The target is a DUF1318 domain-containing protein from Sphingomonas, and the binder is a nanobody. The site spans helices, strands and loops, mixing aromatic and aliphatic side chains with polar and charged ones.

Target sequence: MTRALLLGGVLLLAAPGAAQTPALDAARNAGQIGERFDGYIGVASPVTPAVRSQVAAINIRRRTLYSNLAASRSATPQDVGITAGCQLLGRVGPGQAYMLLDGVWRRRGPGQPAPVPDYCG

Starting nanobody: EVQLVESGGGVVQPGRSLRLSCAASGFTFSHSIMHWVRQAPGKGLEWIGNIWPAGNTNYNPSLKSLVTISRDDSTNTLYLQMNSLRAEDTAIYYCARQDFGEDTLDYWGKGTLVTVSS

Folding the sequences together gives this model.
């Protein structure tokens, strides 16, 4: 039913929808961009200006979402972002890049679990 | 509310060492990237370095041999150790928290003055 699509649509409006461009998907699969522990996309190696602009646009939407949720929860946007990061790191696919609490860019290896830190639960 | 309070500044002779502290509250310090920045009289801001939640550090290459940043997550305290101080190290020293998803600093302390003078 369209309600399950609405939940996916909310995620698409907030983050996953922006990841559907071929250039952005290619950069993600090449490990040039990736999810950070703080809930934002980072640039691990050089990308085209178009990809950089797409990353910036996604991060602006994420910042707005985290700020709005933080206000409703009496929390900081940073804490909301870290919580969202737990979920987003759970979606990092094999070969894709990620960055955890030490600031080091890594790639998820084949057969390895998603790179969700222990503090996420 | 987010608060950052620097301390440990003062007058110190050239060649001496000094450790600055930054007390943090109002946020999850243990998950935050923290920075030290300084501003000499009449000059712009100069980045000193940062420390990640895992404890790894990055430094301004021109200061790398003179400074050490550390953190104590049990006391929510950030530290700056400075060695072999010179007159040009006279500055206001600020701690700051890195904004999420960007390289910008969203919260700053009021700073602590370090004067290196004979």
């Amino acid at each position: 039913m369209t309600r399950a699509l609405l939940l996916g649509g909310v995620l698409l409006l907030a983050a996953p929808g922006a990841a559907q461009t071929p250039a952005l998907d290619a950069a993600r699969n090449a490990g040039q961009i990736g999810e950070r522990f703080d809930g934002y996309i980072g640039v691990a190696s050089p990308v085209t200006p178009a990809v950089r602009s797409q990353v910036a646009a996604i991060n602006i939407r994420r910042r707005t979402l985290y700020s709005n949720l933080a206000a409703s929860r009496s929390a900081t946007p940073q804490d909301v972002g870290i919580t969202a990061g737990c979920q987003l790191l759970g979606r990092v696919g094999p070969g894709q890049a990620y960055m955890l609490l030490d600031g080091v860019w890594r790639r998820r290896g084949p057969g390895q679990p998603a790179p969700v830190p222990d503090y996420c639960g | 509310e987010v608060q950052l309070v620097e301390s440990g500044g003062g007058v110190v002779q050239p060649g001496r060492s000094l450790r600055l502290s930054c007390a943090a509250s109002g946020f999850t310090f243990s998950h935050s990237i923290m920075h030290w920045v300084r501003q000499a009289p009449g000059k712009g801001l100069e980045w000193i370095g940062n420390i990640w939640p895992a404890g790894n550090t990055n430094y301004n290459p021109s200061l790398k041999s003179l400074v050490t940043i550390s953190r104590d997550d049990s006391t929510n305290t950030l530290y700056l150790q400075m060695n072999s101080l010179r007159a040009e190290d006279t500055a206001i020293y600020y701690c700051a928290r890195q904004d999420f998803g960007e390289d910008t600093l969203d919260y700053w302390g009021k700073g602590t003055l370090v004067t290196v003078s004979s």

Every structure here is predicted, and every effect on binding is computed from the modelled interface rather than measured. Residues are numbered sequentially along each chain, not by an antibody scheme. Each round alters the parent sequence, meaning the best design so far.

Q: What happens with tyrosine in place of Pro53, in the binder's CDR2?

A: Predicted affinity is lower, so proline stays. Its compact ring rests against target Phe37 and Leu101, whereas the tyrosine variant cannot be placed reliably. The larger ring may not fit there.

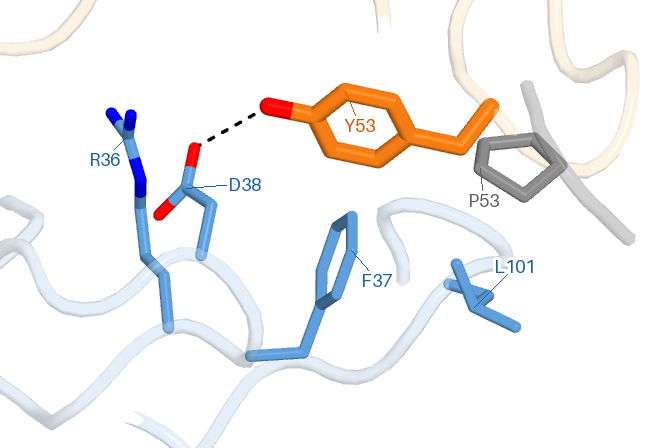
Tyrosine in place of Pro53 near target Phe37 and Leu101, with the old side chain gray, the new one orange and target residues blue. Here and below, any dashes link polar atoms that lie close in one sampled model; some don't hold up in repeat predictions, and the text doesn't count them.

Q: How about asparagine in place of Thr28, in CDR1?

A: Computed binding goes up sharply, and the change enters the parent sequence. Threonine hydrogen-bonds to target Asp79. Asparagine keeps that bond, lies against target Gln78 and adds a backbone hydrogen bond with it. Binder His31 also gains contact with target Phe37 and Leu101, suggesting that the whole loop sits more snugly.

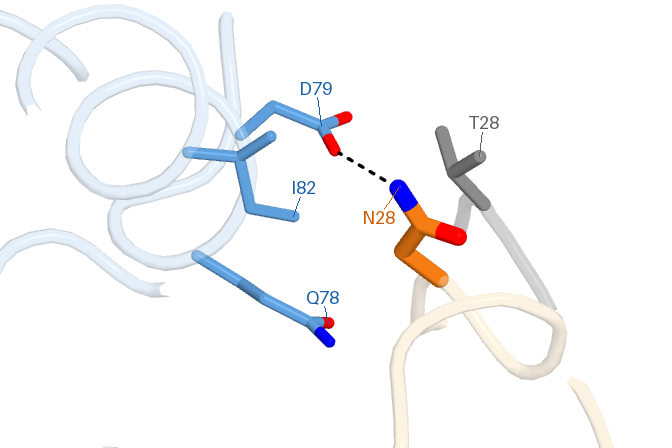
Asparagine in place of Thr28, with target Gln78, Asp79 and Ile82.

Q: What follows from glutamate in place of Asn28, together with proline in place of Trp52 in CDR2?

A: The pair is computed to be strongly unfavorable and is dropped. No dependable pose emerges. Glutamate could repel target Asp79, and proline removes the broad ring covering target Met99, Asp102 and Gly103, but the effects cannot be separated.

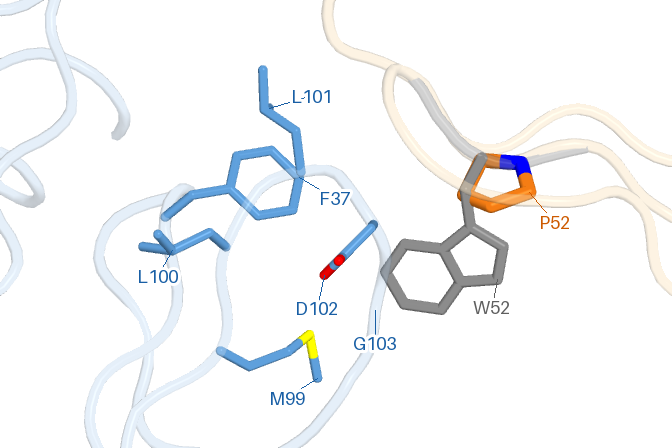
Proline in place of Trp52, overlaid on the parent's pose, with target Phe37, Met99, Asp102 and Gly103.

Q: What does phenylalanine in place of His31 do in CDR1?

A: It makes a better predicted binder and is carried forward. Both rings touch target Phe37, Ile82, Leu101 and Tyr119. Since the partners are the same, the likely reason is that a nonpolar ring suits this largely hydrophobic patch better than polar histidine.

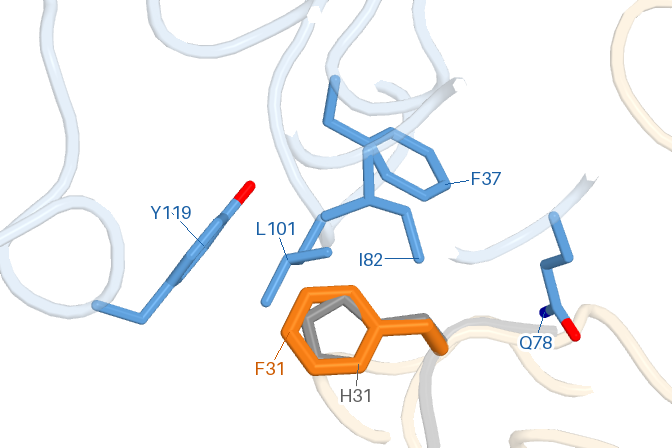
Phenylalanine in place of His31, among target Phe37, Ile82, Leu101 and Tyr119.

Q: And leucine in place of Phe31, with phenylalanine in place of Ala54 in CDR2?

A: Predicted affinity is much lower, and neither is kept. In the parent, binder Phe31 meets the hydrophobic patch, while Ala54 nestles against target Leu101 and Asp102, bonding backbone to backbone with the former. The variant has no convincing placement. Losing the ring at 31, crowding at 54, or both could be responsible.

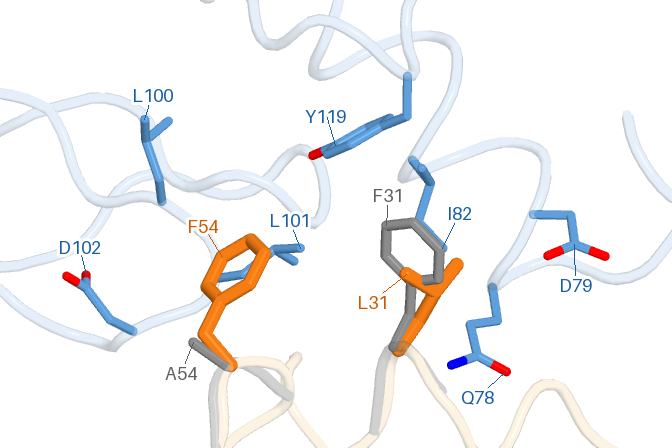
Leucine in place of Phe31 and phenylalanine in place of Ala54, overlaid on the parent's pose, with target Ile82, Leu101, Asp102 and Tyr119.

Q: How does leucine in place of Asn56, in CDR2, fare?

A: Computed binding goes down steeply, so asparagine remains. It touches target Asp102 and hydrogen-bonds to that residue's backbone. Leucine is similar in size but its side chain cannot form such a bond, which may be why its binding pose is uncertain.

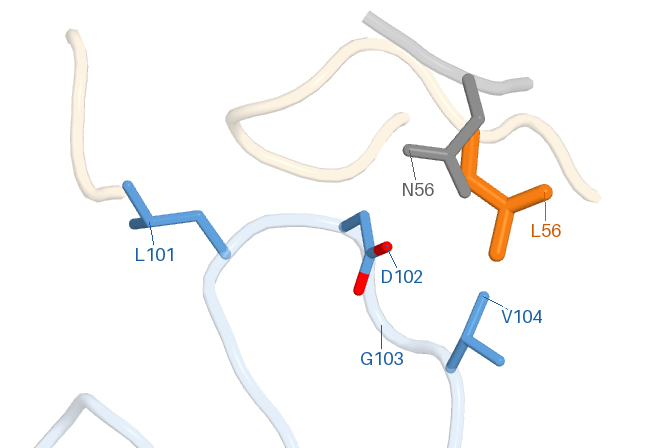
Leucine in place of Asn56, beside target Asp102 and Gly103.

Q: What about glycine in place of Ser32 in CDR1, plus proline in place of Phe100 in CDR3?

A: Predicted affinity is about the same, and the parent sequence stands. Glycine gives up serine's hydrogen bond to target Gln78. Proline also loses contact with Gln78, but retains the packing against target Tyr40 and the backbone hydrogen bond to target Arg63. Binder Asn28 loses its packing against Gln78 and its bond to target Asp79. The contacts do not explain why these losses cost so little.

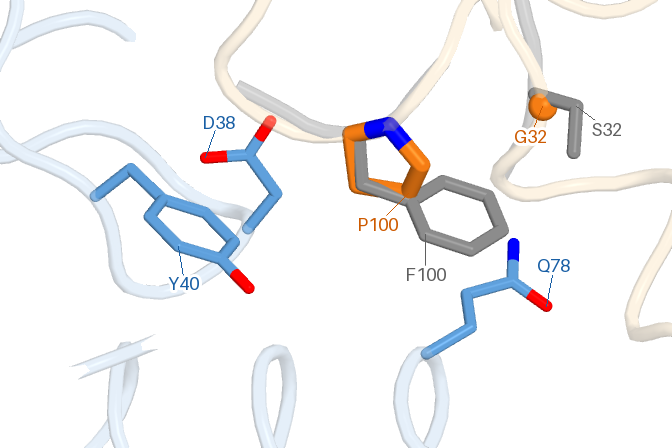
Proline in place of Phe100 and glycine in place of Ser32, with target Asp38, Tyr40 and Gln78.

Q: What is the effect of tyrosine in place of Trp52?

A: Computed binding holds roughly level, and tryptophan is retained. Tyrosine still meets target Asp102 and Gly103 but no longer reaches Phe37 or Met99, and binder Asn56 loses its bond to the target backbone. A smaller aromatic ring seems to be enough here.

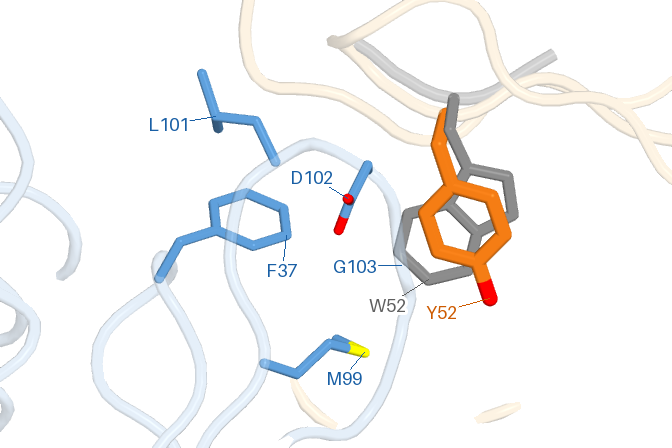
Tyrosine in place of Trp52, with target Phe37, Met99, Asp102 and Gly103.

Q: What comes of lysine in place of Asn28, with valine in place of Gly101 in CDR3?

A: This round is predicted to destabilize the complex greatly, and both changes are discarded. Lysine keeps the backbone bond with target Gln78 and forms a salt bridge to Asp79. Valine presses against target Tyr40, Asn59 and Arg63 but lacks glycine's backbone hydrogen bond to Asp38. Binder Phe100 also loses its bond to Arg63 and its contact with Gln78. A displaced CDR3 is plausible, though lysine may share the blame.

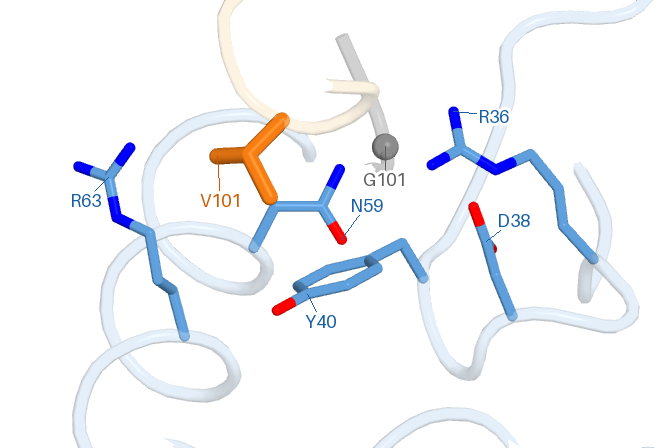
Valine in place of Gly101, with target Asp38, Tyr40, Asn59 and Arg63.

Q: How do threonine in place of Asn28 and glycine in place of Ala54 perform together?

A: They give a far poorer predicted binder, with no trustworthy pose, and are set aside. Threonine undoes the earlier favorable change beside target Gln78. Glycine removes alanine's methyl group near target Leu101 and Asp102 and may loosen CDR2, but its own contribution is unknown.

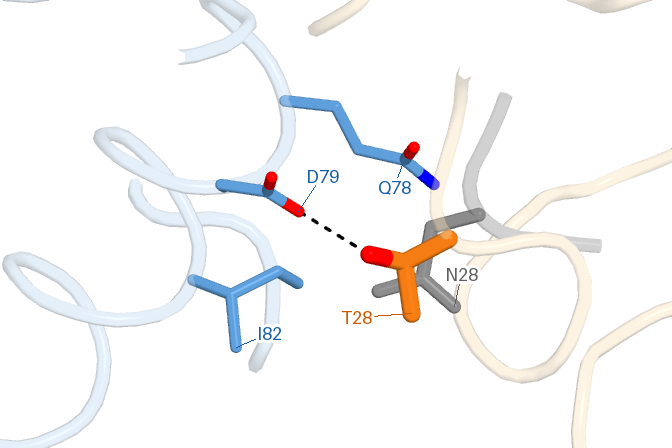
Threonine in place of Asn28, with target Gln78, Asp79 and Ile82.

Q: What happens in CDR3 with lysine in place of Asp99 and proline in place of Phe100?

A: The pair is predicted to stabilize the complex, and both join the parent sequence. Aspartate's salt bridge to target Arg63 gives way to lysine lying against that arginine, despite their like charges. Proline leaves target Gln78 but preserves the Tyr40 contact and the backbone bond to Arg63, and binder Glu102 gains packing against Arg63. Closer packing or a stiffer loop may outweigh the repulsion, although neither change is tested alone.

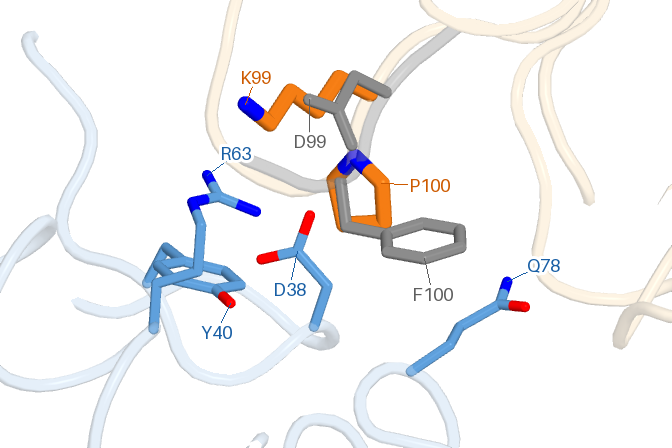
Proline in place of Phe100 and lysine in place of Asp99, with target Tyr40, Arg63 and Gln78.

Q: And glutamate in place of Lys99?

A: The change is computed to be about neutral, so lysine stays. Glutamate also lies along target Arg63 and adds a salt bridge to it. With opposite charges faring alike, packing by a long side chain may matter more here than charge.

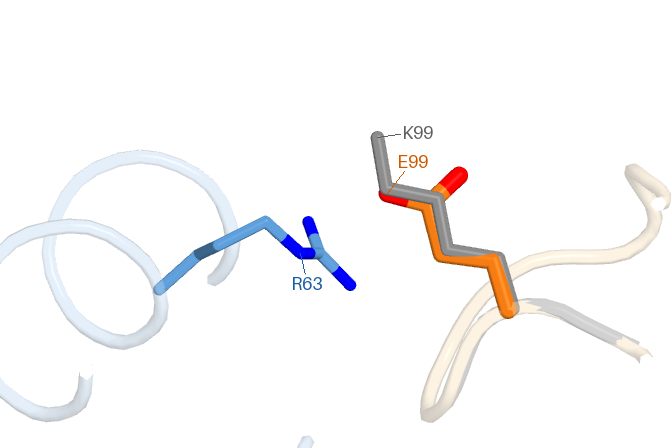
Glutamate in place of Lys99, beside target Arg63.

Q: What does lysine in place of Gly101 do?

A: Predicted affinity is far lower, and glycine is kept. The backbone hydrogen bond to target Asp38 disappears, while lysine contacts target Arg36, Tyr40 and Ile41, bringing its positive charge close to the arginine's. Valine loses the same bond, which suggests that a side chain here keeps the backbone from approaching.

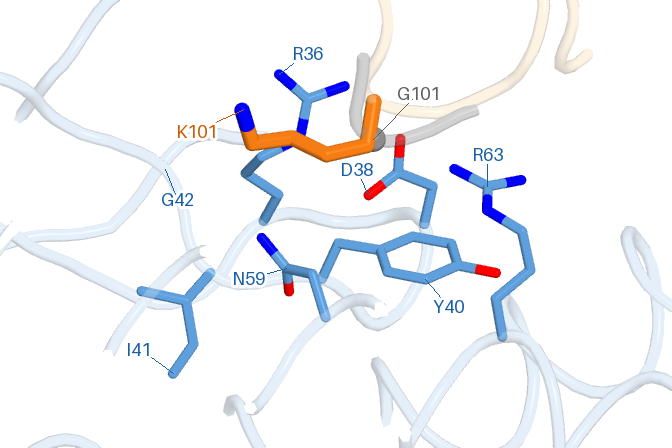
Lysine in place of Gly101, with target Arg36, Asp38, Tyr40 and Ile41.

Q: How about tryptophan in place of Pro53?

A: It is computed to be highly unfavorable, leaving the parent sequence unchanged. Proline's fit against target Phe37 and Leu101 gives way to an unresolved pose. As with tyrosine, excess bulk or the loss of proline's backbone constraint could be the cause.

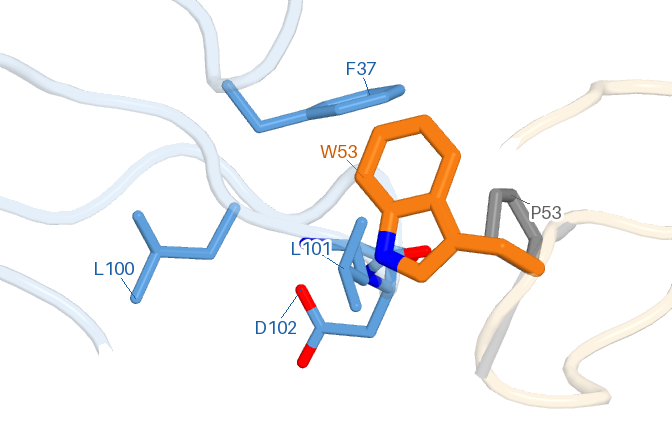
Tryptophan in place of Pro53, overlaid on the parent's pose, with target Phe37 and Leu101.

Q: What follows from glutamine in place of Phe27, in CDR1?

A: Predicted affinity hardly moves, and the change is not adopted. Either residue only grazes target Gln78, so this position probably contributes little directly. Binder Asn28 loses its packing against Gln78 without evident cost.

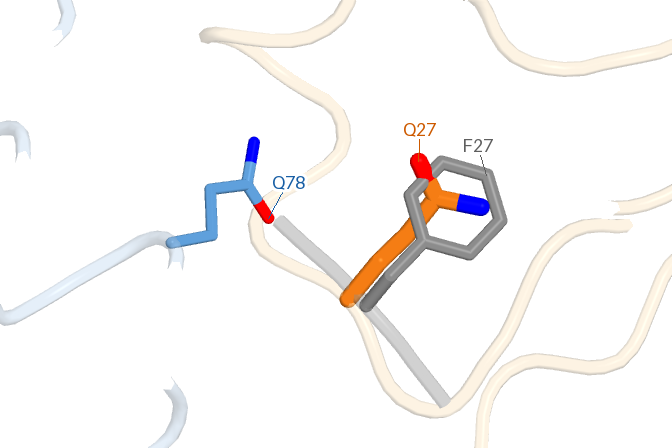
Glutamine in place of Phe27, near target Gln78.

Q: How does tryptophan in place of Pro100 fare?

A: Computed binding goes down markedly, so proline remains. Tryptophan keeps the contact with target Tyr40 and the backbone bond to Arg63, and also reaches Gln78, as phenylalanine does in earlier rounds. These contacts do not account for the drop; perhaps the larger double ring strains the loop.

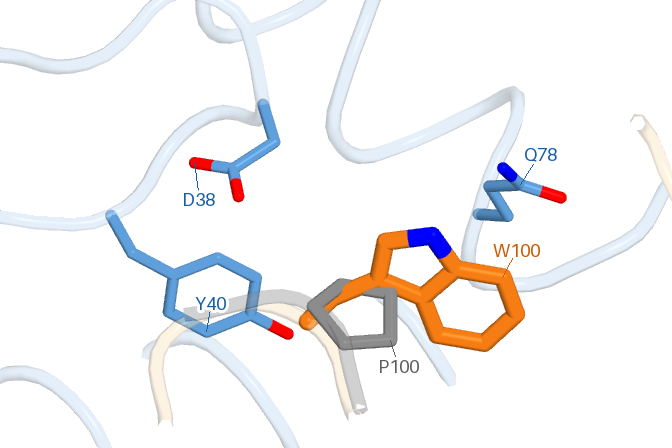
Tryptophan in place of Pro100, with target Asp38, Tyr40 and Gln78.

Q: What is the effect of phenylalanine in place of Pro53?

A: The variant is a much poorer predicted binder and is not kept. Proline's packing against target Phe37 and Leu101 is again replaced by an unreliable placement. Every aromatic tried here is unfavorable, pointing to a need for a compact or rigid residue.

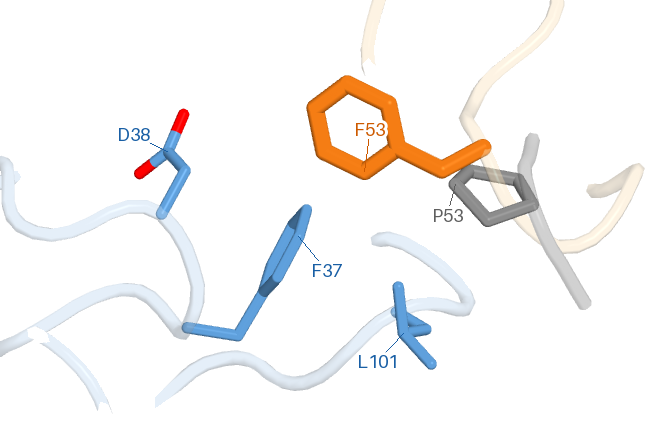
Phenylalanine in place of Pro53, with target Phe37, Asp38 and Leu101.

The best design of the series has asparagine in place of Thr28, phenylalanine in place of His31, lysine in place of Asp99 and proline in place of Phe100. Its predicted affinity is far higher than that of the start, and its interface is modelled with confidence.

Final nanobody: EVQLVESGGGVVQPGRSLRLSCAASGFNFSFSIMHWVRQAPGKGLEWIGNIWPAGNTNYNPSLKSLVTISRDDSTNTLYLQMNSLRAEDTAIYYCARQKPGEDTLDYWGKGTLVTVSS

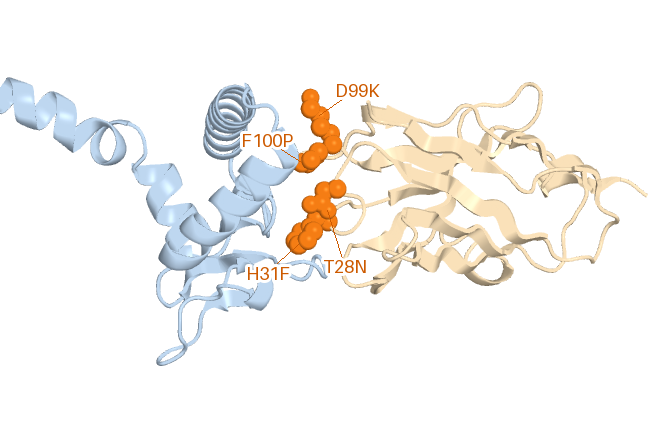
The whole final complex, with the target pale blue, the binder pale orange and the side chains that differ from the start as orange spheres.

In the binder's CDR1, the predictions favor asparagine at 28, hydrogen-bonding with target Gln78 and Asp79, and a nonpolar aromatic ring at 31 against target Phe37, Ile82, Leu101 and Tyr119. In CDR2 they favor tryptophan or tyrosine at 52, proline at 53 and asparagine at 56, facing the target loop around Leu101 and Asp102. Alanine at 54 pairs with that loop's backbone and is prudent to keep, though it is only ever changed in combination.

In CDR3 they favor proline at 100 against target Tyr40, together with a long side chain of either charge at 99 beside target Arg63, which also forms a salt bridge with binder Glu102. Glycine at 101 appears to let the backbone reach target Asp38. The predictions argue against aromatics at binder position 53, leucine at 56, tryptophan at 100 and bulky residues at 101, even where the larger side chain touches more of the target.